Student: The target is GTP cyclohydrolase 1 from Bacteroides fragilis: MLEKEEIISPALEDLKNHYRSIITLLGEDAEREGLLKTPERVAKAMLTLTKGYHMDPHEVLRSAKFQEEYSQMVIVKDIDFFSLCEHHMLPFYGKAHVAYIPNGYITGLSKIARVVDIFSHRLQVQERMTLQIKECIQETLNPLGVMVVVEAKHMCMQMRGVEKQNSVTTTSDFTGAFNQAKTREEFMNLIRQR

The starting binder is a nanobody: QVQLQESGGGLVQPGGSLRLSCAASGYILIGAFLNWVRQAPGEGREWVSGIIWNVGKTYYADSVKGRFTIARDNVKNTLYLLMDSLKSDDTAVYYCAREGFELDDDELKVYWGQGTQVTVSS

A model of the two together, with the target as the first chain:
């Protein structure tokens, strides 16, 4: 039963108060006009950016799981994402490329992108995010193989220190049929095509 | 559609105990902010207790601290409120309330159960 849209959780209010304290400790006046609403805005934004903790990516894939005899490589490339690095809570962002070779079941193509979104909406490490996407697809669809490639820029490298702004970090992981180098080469060639 | 269903209310004497349950279908309790809220006759709603499901961090209103315990059962997907040392002032309808995000929604939303009556009377 839905009675009210009013937020009642003390957890959200705690988060707002912590952000108000952070503003003050950083040396700013949390009561000045431009910052009065900032604790609320940041608290809500951070909950949205970490909403993946509230979602089950296995269920997302299962919701569109279909029996199908198609047995060739399925590729969803150029999936845009933004995530927060758990080391500094600064962004890393880029593209994910996902392939699997079906073994009796396929899923909706939009669900692959949704799985990437769920894992990226958590405090993350790029290597872990790559592994988690691969494992989720393998466990849910039991394909002949999965391969995941993530290419990202890290704002901690851009905003802190003397790092090059165009540096891209690439991670990959795979299972099954992708243990064969020729299969991986096929995938890499297809994601490079523009 | 996700539904919340409270149970375990009833009539109890002062000093007695009750255990309230809130059952949910599906996975909505994973990672959600869960609350107990009560409403006495003719009064507004009073927040009683809350838990952050994934991590188990708990919160209590001063009026119930030390007497009430919020708990969760991940296997049964069920939230509990263990109420001890009940007083007449605890008489109210008790609601389970979930705060969380839906899959395709960036807005934090609140979902309410239908409530269970607790009456503390001699």
């Amino acid at each position: 039963m839905l009675e009210k849209e009013e937020i009642i959780s003390p957890a959200l209010e705690d988060l707002k108060n912590h952000y108000r304290s952070i503003i003050t400790l950083l040396g700013e006046d949390a009561e000045r006009e431009g910052l009065l609403k900032t604790p609320e805005r940041v608290a809500k934004a951070m909950l949205t950016l970490t909403k993946g903790y509230h979602m089950d990516p296995h269920e997302v894939l299962r919701s569109a799981k279909f029996q199908e005899e198609y047995s060739q490589m399925v590729i969803v490339k150029d999936i845009d994402f933004f995530s927060l690095c758990e080391h500094h809570m600064l962004p890393f962002y880029g593209k994910a490329h996902v392939a699997y070779i079906p073994n009796g079941y396929i899923t909706g193509l939009s669900k692959i992108a949704r799985v990437v979104d769920i894992f990226s909406h958590r405090l993350q490490v790029q290597e872990r995010m790559t592994l988690q996407i691969k494992e989720c697809i393998q466990e849910t669809l039991n394909p002949l193989g999965v391969m995941v490639v993530v290419e990202a820029k890290h704002m901690c490298m851009q905003m802190r220190g003397v790092e090059k702004q165009n540096s891209v970090t690439t991670t990959s992981d795979f299972t099954g049929a992708f243990n064969q180098a020729k299969t991986r080469e096929e995938f890499m060639n297809l994601i490079r095509q523009r | 559609q996700v539904q919340l269903q409270e149970s375990g209310g009833g009539l109890v004497q002062p000093g007695g105990s009750l255990r309230l349950s809130c059952a949910a279908s599906g996975y909505i309790l994973i990672g959600a902010f869960l609350n107990w809220v009560r409403q006495a006759p003719g009064e507004g709603r009073e927040w009683v207790s809350g838990i952050i499901w994934n991590v188990g961090k708990t919160y209590y209103a001063d009026s119930v601290k030390g007497r009430f315990t919020i708990a969760r059962d991940n296997v049964k997907n069920t939230l509990y409120l263990l109420m001890d040392s009940l007083k007449s002032d605890d008489t109210a309808v008790y609601y389970c309330a979930r705060e969380g995000f839906e899959l395709d929604d960036d807005e934090l939303k609140v979902y309410w159960g239908q409530g269970t009556q607790v009456t503390v009377s001699s």

Where do they meet?

Tutor: The target offers a loop around I7, I8 and S9, helical patches at P10 to D14 and L47 to H54, and a neighboring surface of M55, R114 and I118. Numbering is sequential along each chain, without an antibody scheme. All structures and outcomes here are model predictions, so experiments might show something different.

Student: The first round is L29->S + F33->V + V55->T + G100->A. Of these binder residues, only F33 has a steady partner, target L47. Is the variant predicted to hold on as well as before?

Tutor: Yes, about as well, so the start remains the working design. S29 hydrogen-bonds to target H54, while V33 loses L47 and binder D106 loses its contacts. Gains and losses may cancel.

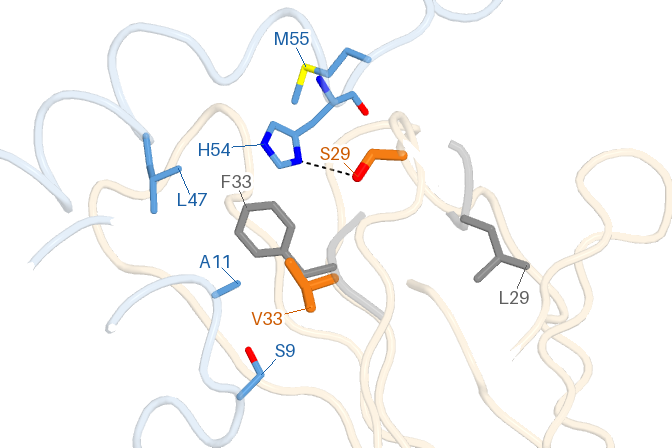
F33->V and L29->S near target L47 and H54, with old side chains gray, new ones orange and target residues blue. Here and below, any dashes link polar atoms that lie close in one sampled model; some don't hold up in repeat predictions, and the text doesn't count them.

Student: In N35->Q + D104->W + L108->V + Y111->L, N35 rests on target I8, L108 on I7, and D104 grazes R114. Weaker or stronger in the model?

Tutor: Far weaker. No reliable bound arrangement emerges, so there are no contacts to show which swap is responsible.

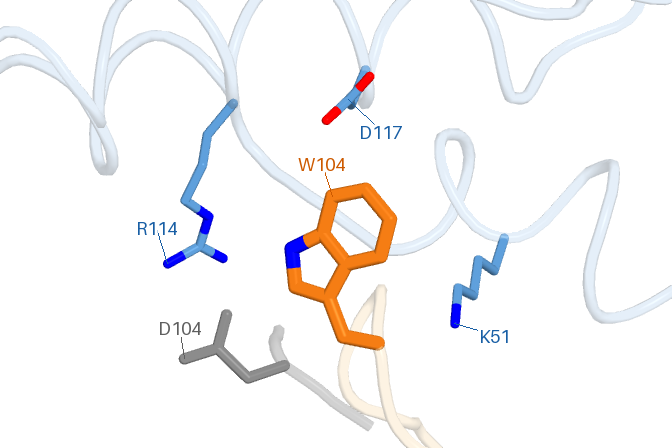
D104->W near target K51, R114 and D117.

Student: Binder D106 contacts target T48 and forms a salt bridge with K51, while V110 lies against I7. Does predicted binding drop after D106->N + V110->T?

Tutor: No, it rises, and this becomes the working design. N106 keeps T48 and hydrogen-bonds to K51, while T110 bonds to the backbone of target E6. Threonine is shaped like valine but carries a hydroxyl, which may suit that exposed backbone, though neither swap is tested alone.

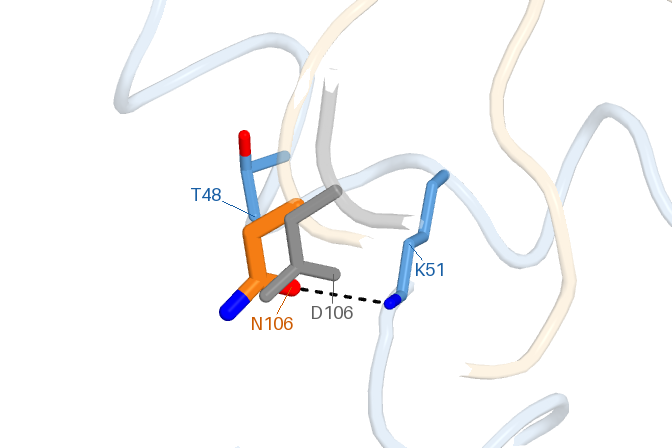
D106->N beside target T48 and K51.

Student: Is modelled binding impaired by N35->S + D105->W + L108->W + T110->R? D105 bonds through its backbone to target K51, and the others line the target's E6 to S9 loop.

Tutor: Yes, severely, and the binder has no dependable placement. Three much larger side chains may crowd the interface.

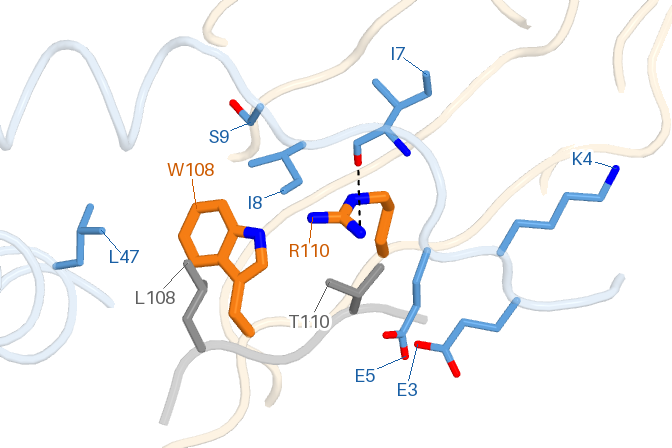
T110->R and L108->W near target E5, I7 and I8.

Student: Take I28->T + F101->Y + T110->L. I28 touches target E59, F101 covers L47, T48 and K51, and T110 bonds to E6. Is the expected hold as good as before?

Tutor: No, it is weaker. Y101 adds bonds to the target backbone at L47 and T48, but T28 loses E59 and L110 only brushes I7. Leucine has no hydroxyl for the E6 bond, which may be part of the cost.

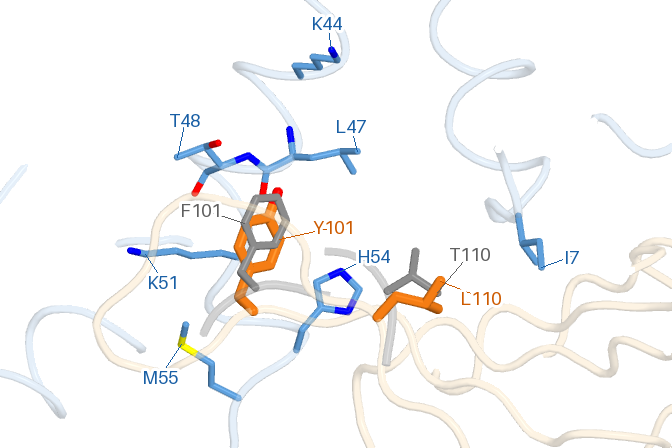
F101->Y and T110->L with target I7, L47, T48 and K51.

Student: For L29->S + G31->A + F101->I + N106->D, L29 has no steady partner, G31 grazes target H54, and F101 and N106 share T48 and K51. Is the prediction weaker or stronger?

Tutor: Weaker. The binder shifts, with S29 and A31 gaining contacts at target Y53, while I101 keeps only L47 and D106 only a K51 salt bridge. The CDR1 gains apparently fail to repay a looser CDR3.

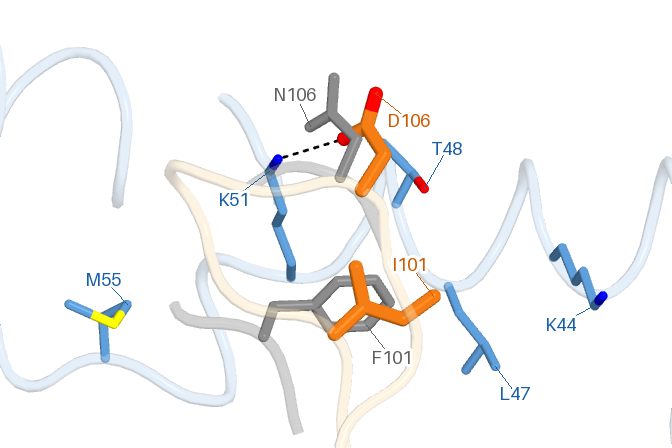
F101->I and N106->D near target L47, T48 and K51.

Student: Does computed binding fall with Y27->K + N35->W + F101->S + L103->Y? Y27 grazes target E59, N35 meets I8 and S9, F101 covers the L47 patch, and L103 touches M55, R114 and I118.

Tutor: Yes, sharply, and no trustworthy complex forms. Serine removes much of a nonpolar surface and tryptophan may overfill position 35, but their effects cannot be separated.

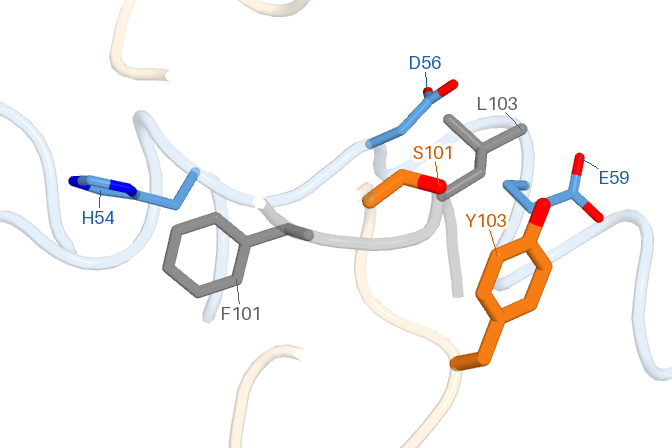
F101->S and L103->Y with target H54, D56 and E59, the old binder overlaid on the new pose.

Student: With N54->Q + A97->Y + L108->V, binder N54 skims target Y53 and H54, A97 skims I8, and L108 rests on I7. Is predicted binding impaired?

Tutor: Yes, greatly, leaving the binder's position uncertain. Tyrosine may not fit where alanine sits, or the shorter valine may cover target I7 poorly.

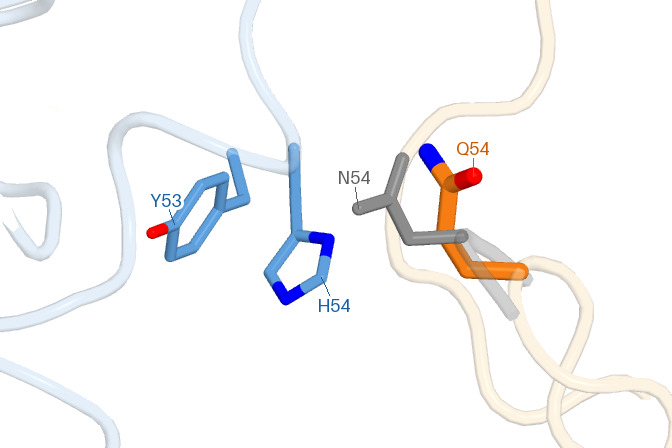
N54->Q beside target Y53 and H54.

Student: Is G31->A + L103->F expected to hold on as well as the working design? G31 grazes target H54, and L103 sits on M55, R114 and I118.

Tutor: No, less well. A31 still only grazes H54, while F103 adds target K51 and D117. Binder N35, E99 and D105 each lose a contact, so better local packing may come at a price elsewhere.

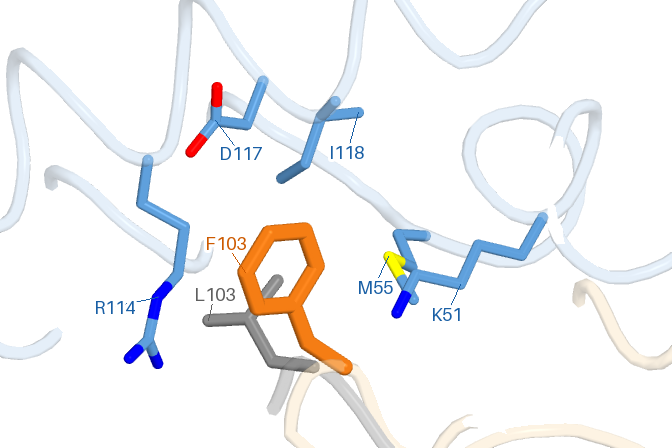
L103->F among target K51, M55, R114, D117 and I118.

Student: In I30->R + N54->G + F101->L, I30 leans on target H54, N54 skims it, and F101 covers L47, T48 and K51. Weaker or stronger, as modelled?

Tutor: Weaker. R30 gains a backbone bond with target Y53 but sits near the positive R122. L101 loses T48, and binder E99 loses its bond to I8. Repulsion in this arrangement and the lost contacts could both contribute.

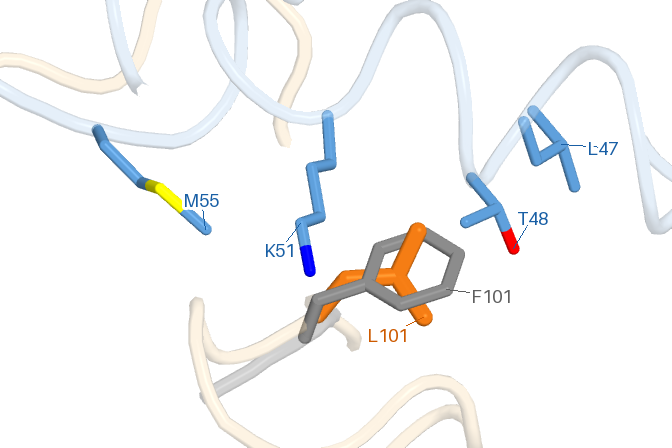
F101->L near target L47, T48, K51 and M55.

Student: Does expected binding go down after F101->I + L103->F + N106->G? F101 and L103 cover the target's L47 and M55 patches, and N106 bonds to T48 and K51.

Tutor: Yes, it goes down. I101 keeps its partners and F103 gains some, but the binder shifts, G106 scarcely reaches the target, and binder E99 lets go of I8. Added packing seems a poor substitute for those hydrogen bonds.

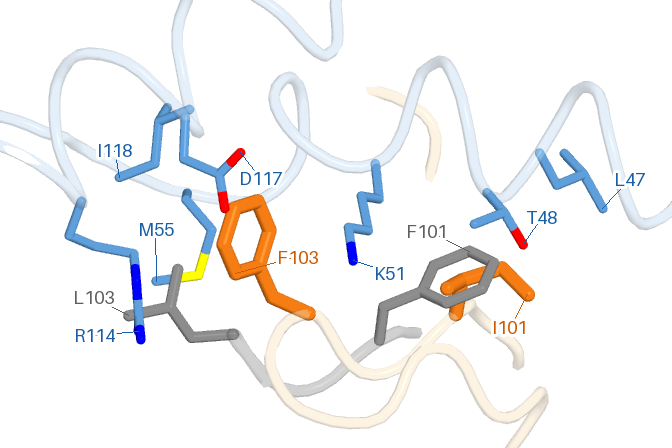
L103->F and F101->I with target L47, K51, M55 and R114.

Student: Is computed binding impaired by L29->A + I30->R + F33->V + L103->F? L29 is unengaged, I30 touches target H54, F33 spans S9, A11 and L47, and L103 covers the M55 patch.

Tutor: Yes, it is. A29 reaches target H54, R30 bonds to Y53 and F103 to K51, but V33 makes little contact. The binder moves and its E99 again loses the I8 bond, suggesting a poorer fit along the target loop.

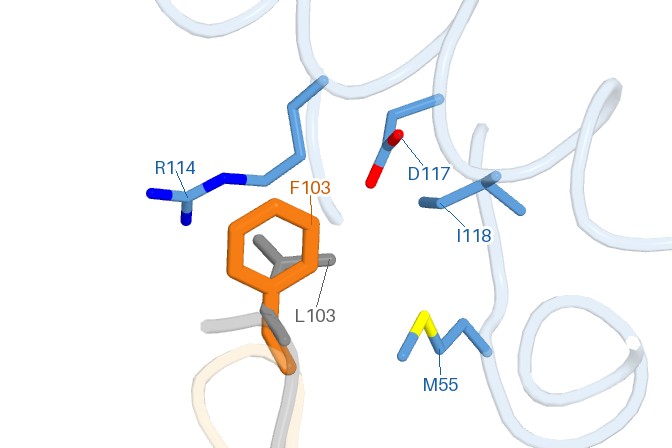
L103->F near target M55, R114, D117 and I118.

Student: Consider F33->W + K57->L + Y59->H. F33 spans target S9, A11 and L47, K57 grazes D14, and Y59 bonds to D14 while covering P10 and A11. Does the predicted hold match the working design's?

Tutor: Yes, roughly, and the swaps are not kept. W33 reaches target L12, while L57 has no steady contact and H59 only brushes D14. The larger ring and new CDR1 contacts may offset losing tyrosine.

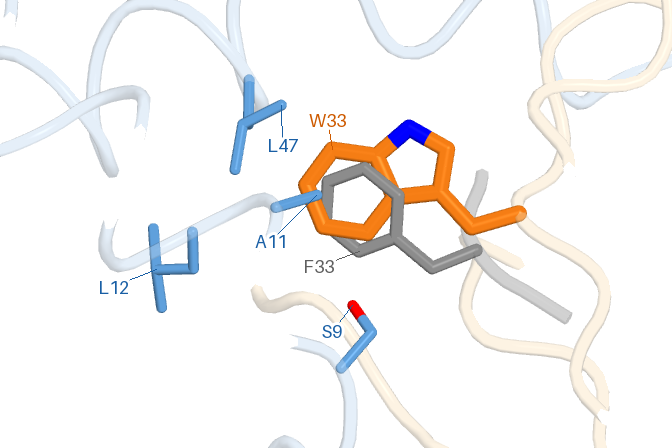
F33->W beside target S9, A11, L12 and L47.

Student: Binder I28 touches target E59, and T110 bonds to the E6 backbone. Is I28->N + T110->N predicted weaker or stronger?

Tutor: Weaker. Both asparagines make only glancing contact, and the E6 bond disappears. Polarity alone seems insufficient at 110, though the swap at 28 may share the blame.

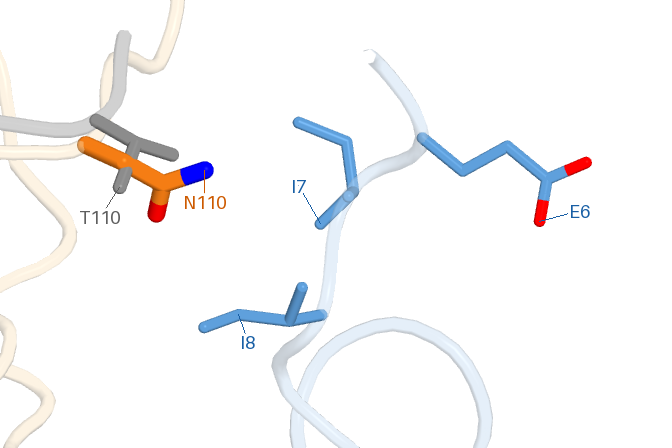
T110->N near target E6, I7 and I8.

Student: Does modelled binding decline with I30->R + F101->I + L103->F? The old residues rest on target H54, the L47 patch and the M55 patch, respectively.

Tutor: No, it stays about level, and the working design stands. The binder shifts, R30 forms a salt bridge with target D56, I101 keeps its partners, and F103 adds K51 and D117. That may balance packing lost by binder F33, N35 and Y59.

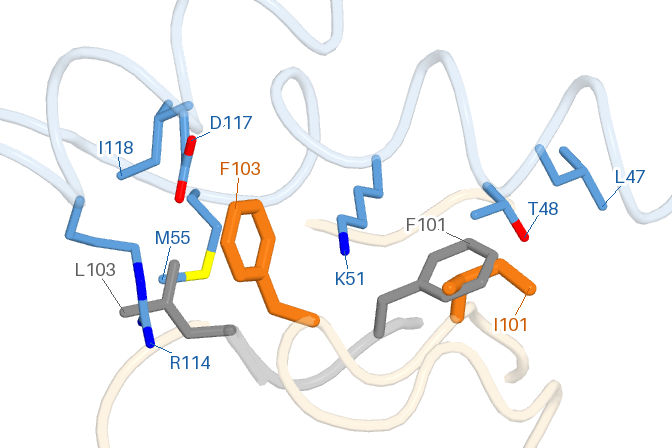
L103->F and F101->I among target L47, K51, M55 and D117.

Student: In L29->A + G100->V + F101->L + L103->F, L29 and G100 lack steady partners, while F101 and L103 cover those same patches. Is predicted binding impaired?

Tutor: Not at all; it is enhanced, giving a new working design. A29 and L101 settle against target H54, V100 brushes it, and F103 spreads across K51, M55, R114, D117 and I118. The backbones of L101 and F103 bond to H54 and K51. Since A29, L101 and F103 also appear in losing variants, the benefit probably depends on the combination or on V100.

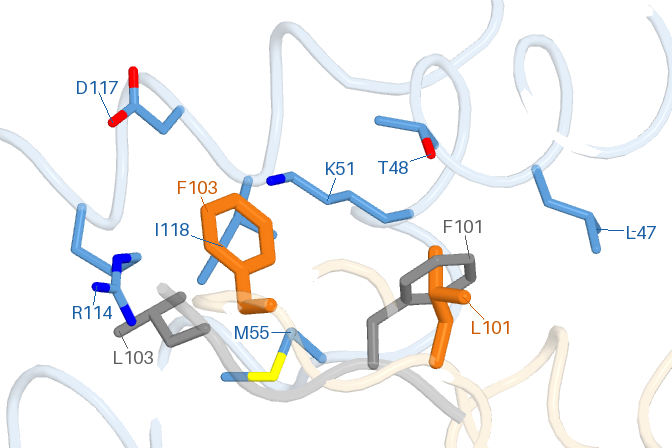
L103->F and F101->L with target L47, K51, M55 and I118.

Student: Now G31->Y + N35->W + E99->Y + N106->L. G31 bonds to target Y53, N35 touches I8, E99 bonds to the I8 and S9 backbone, and N106 to K51. Is the variant expected to hold on as well?

Tutor: No, far less well, with no credible docking. Replacing compact or hydrogen-bonding residues with bulky, greasier ones plausibly causes crowding and leaves target groups unpaired.

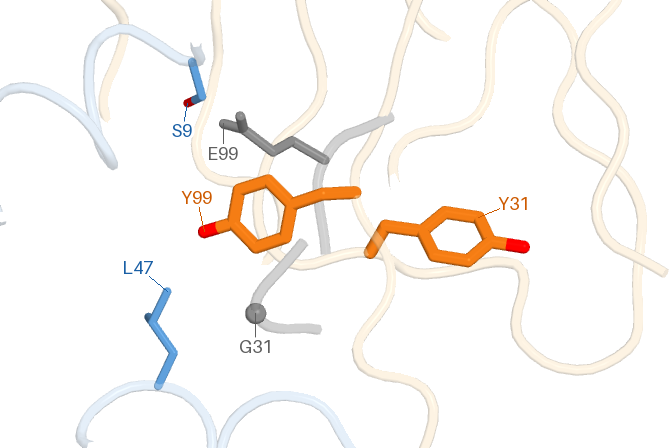
E99->Y and G31->Y with target S9 and L47, the old binder overlaid on the new pose.

Student: For I30->Y + F33->H + N35->G, I30 contacts target Y53, F33 meets S9 and A11, and N35 meets I8. Weaker or stronger in the prediction?

Tutor: Much weaker, and no arrangement is reliable enough to read contacts from. Smaller and larger replacements for N35 both accompany steep losses, hinting that asparagine fits there closely.

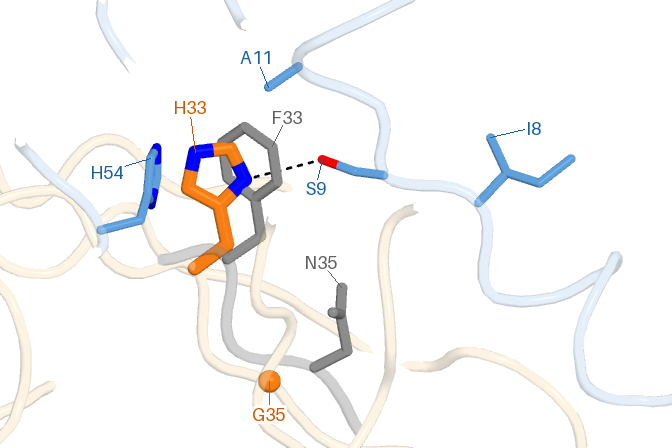
F33->H and N35->G near target I8, S9 and A11.

Student: Does predicted binding go down after I30->E + G31->A + F33->V? I30 and G31 bond backbone to backbone with target Y53, and F33 rests on S9 and A11.

Tutor: No, it goes up, and the swaps are kept. Both Y53 bonds survive, A31 nestles against target Y53 and H54, V33 retains S9, and binder E99 gains a bond to S9. A31 and V33 appear earlier without a net gain, so the remodelled loops or E30 may be what lets them fit.

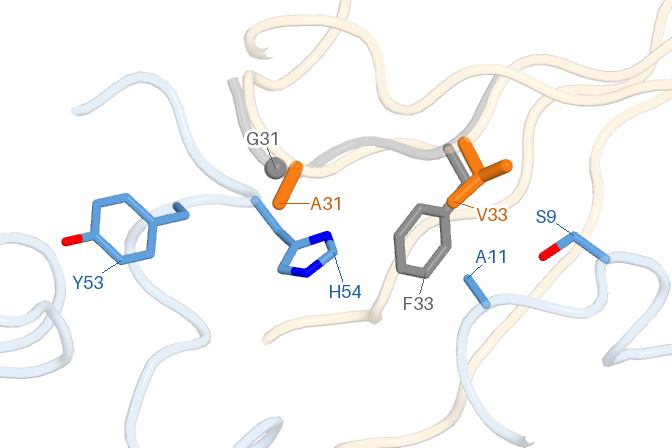
G31->A and F33->V with target S9, A11, Y53 and H54.

Student: Which design comes out best overall?

Tutor: This last one, predicted to bind far better than the start. It carries L29->A + I30->E + G31->A + F33->V + G100->V + F101->L + L103->F + D106->N + V110->T.

Its sequence is: QVQLQESGGGLVQPGGSLRLSCAASGYIAEAAVLNWVRQAPGEGREWVSGIIWNVGKTYYADSVKGRFTIARDNVKNTLYLLMDSLKSDDTAVYYCAREVLEFDDNELKTYWGQGTQVTVSS

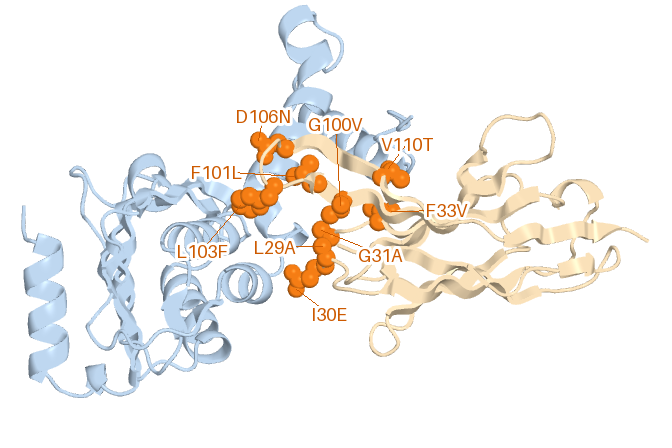
The whole final complex, target pale blue and binder pale orange, with side chains that differ from the start as orange spheres.

Student: What does this target want from a binder?

Tutor: Along the target's E6 to S9 loop, the predictions favor hydrogen bonds from binder E99 and T110, with N35, L108 and W112 against the two isoleucines. Nearby, the binder's aromatic W47 and Y59 cover target P10, and Y59 bonds to D14.

Across the target's L47 to M55 stretch and toward I118, they favor nonpolar V100, L101 and F103 as a set, with neutral, polar N106 bonding to K51. In CDR1, they favor alanines at 29 and 31 against target H54, with the backbone bonded to Y53.

They disfavor variants that replace binder N35, E99 or L108, lose the threonine hydroxyl at 110, or put bulky residues at 35, 97 or 108. Every swap comes with others, so these preferences describe combinations more securely than single residues.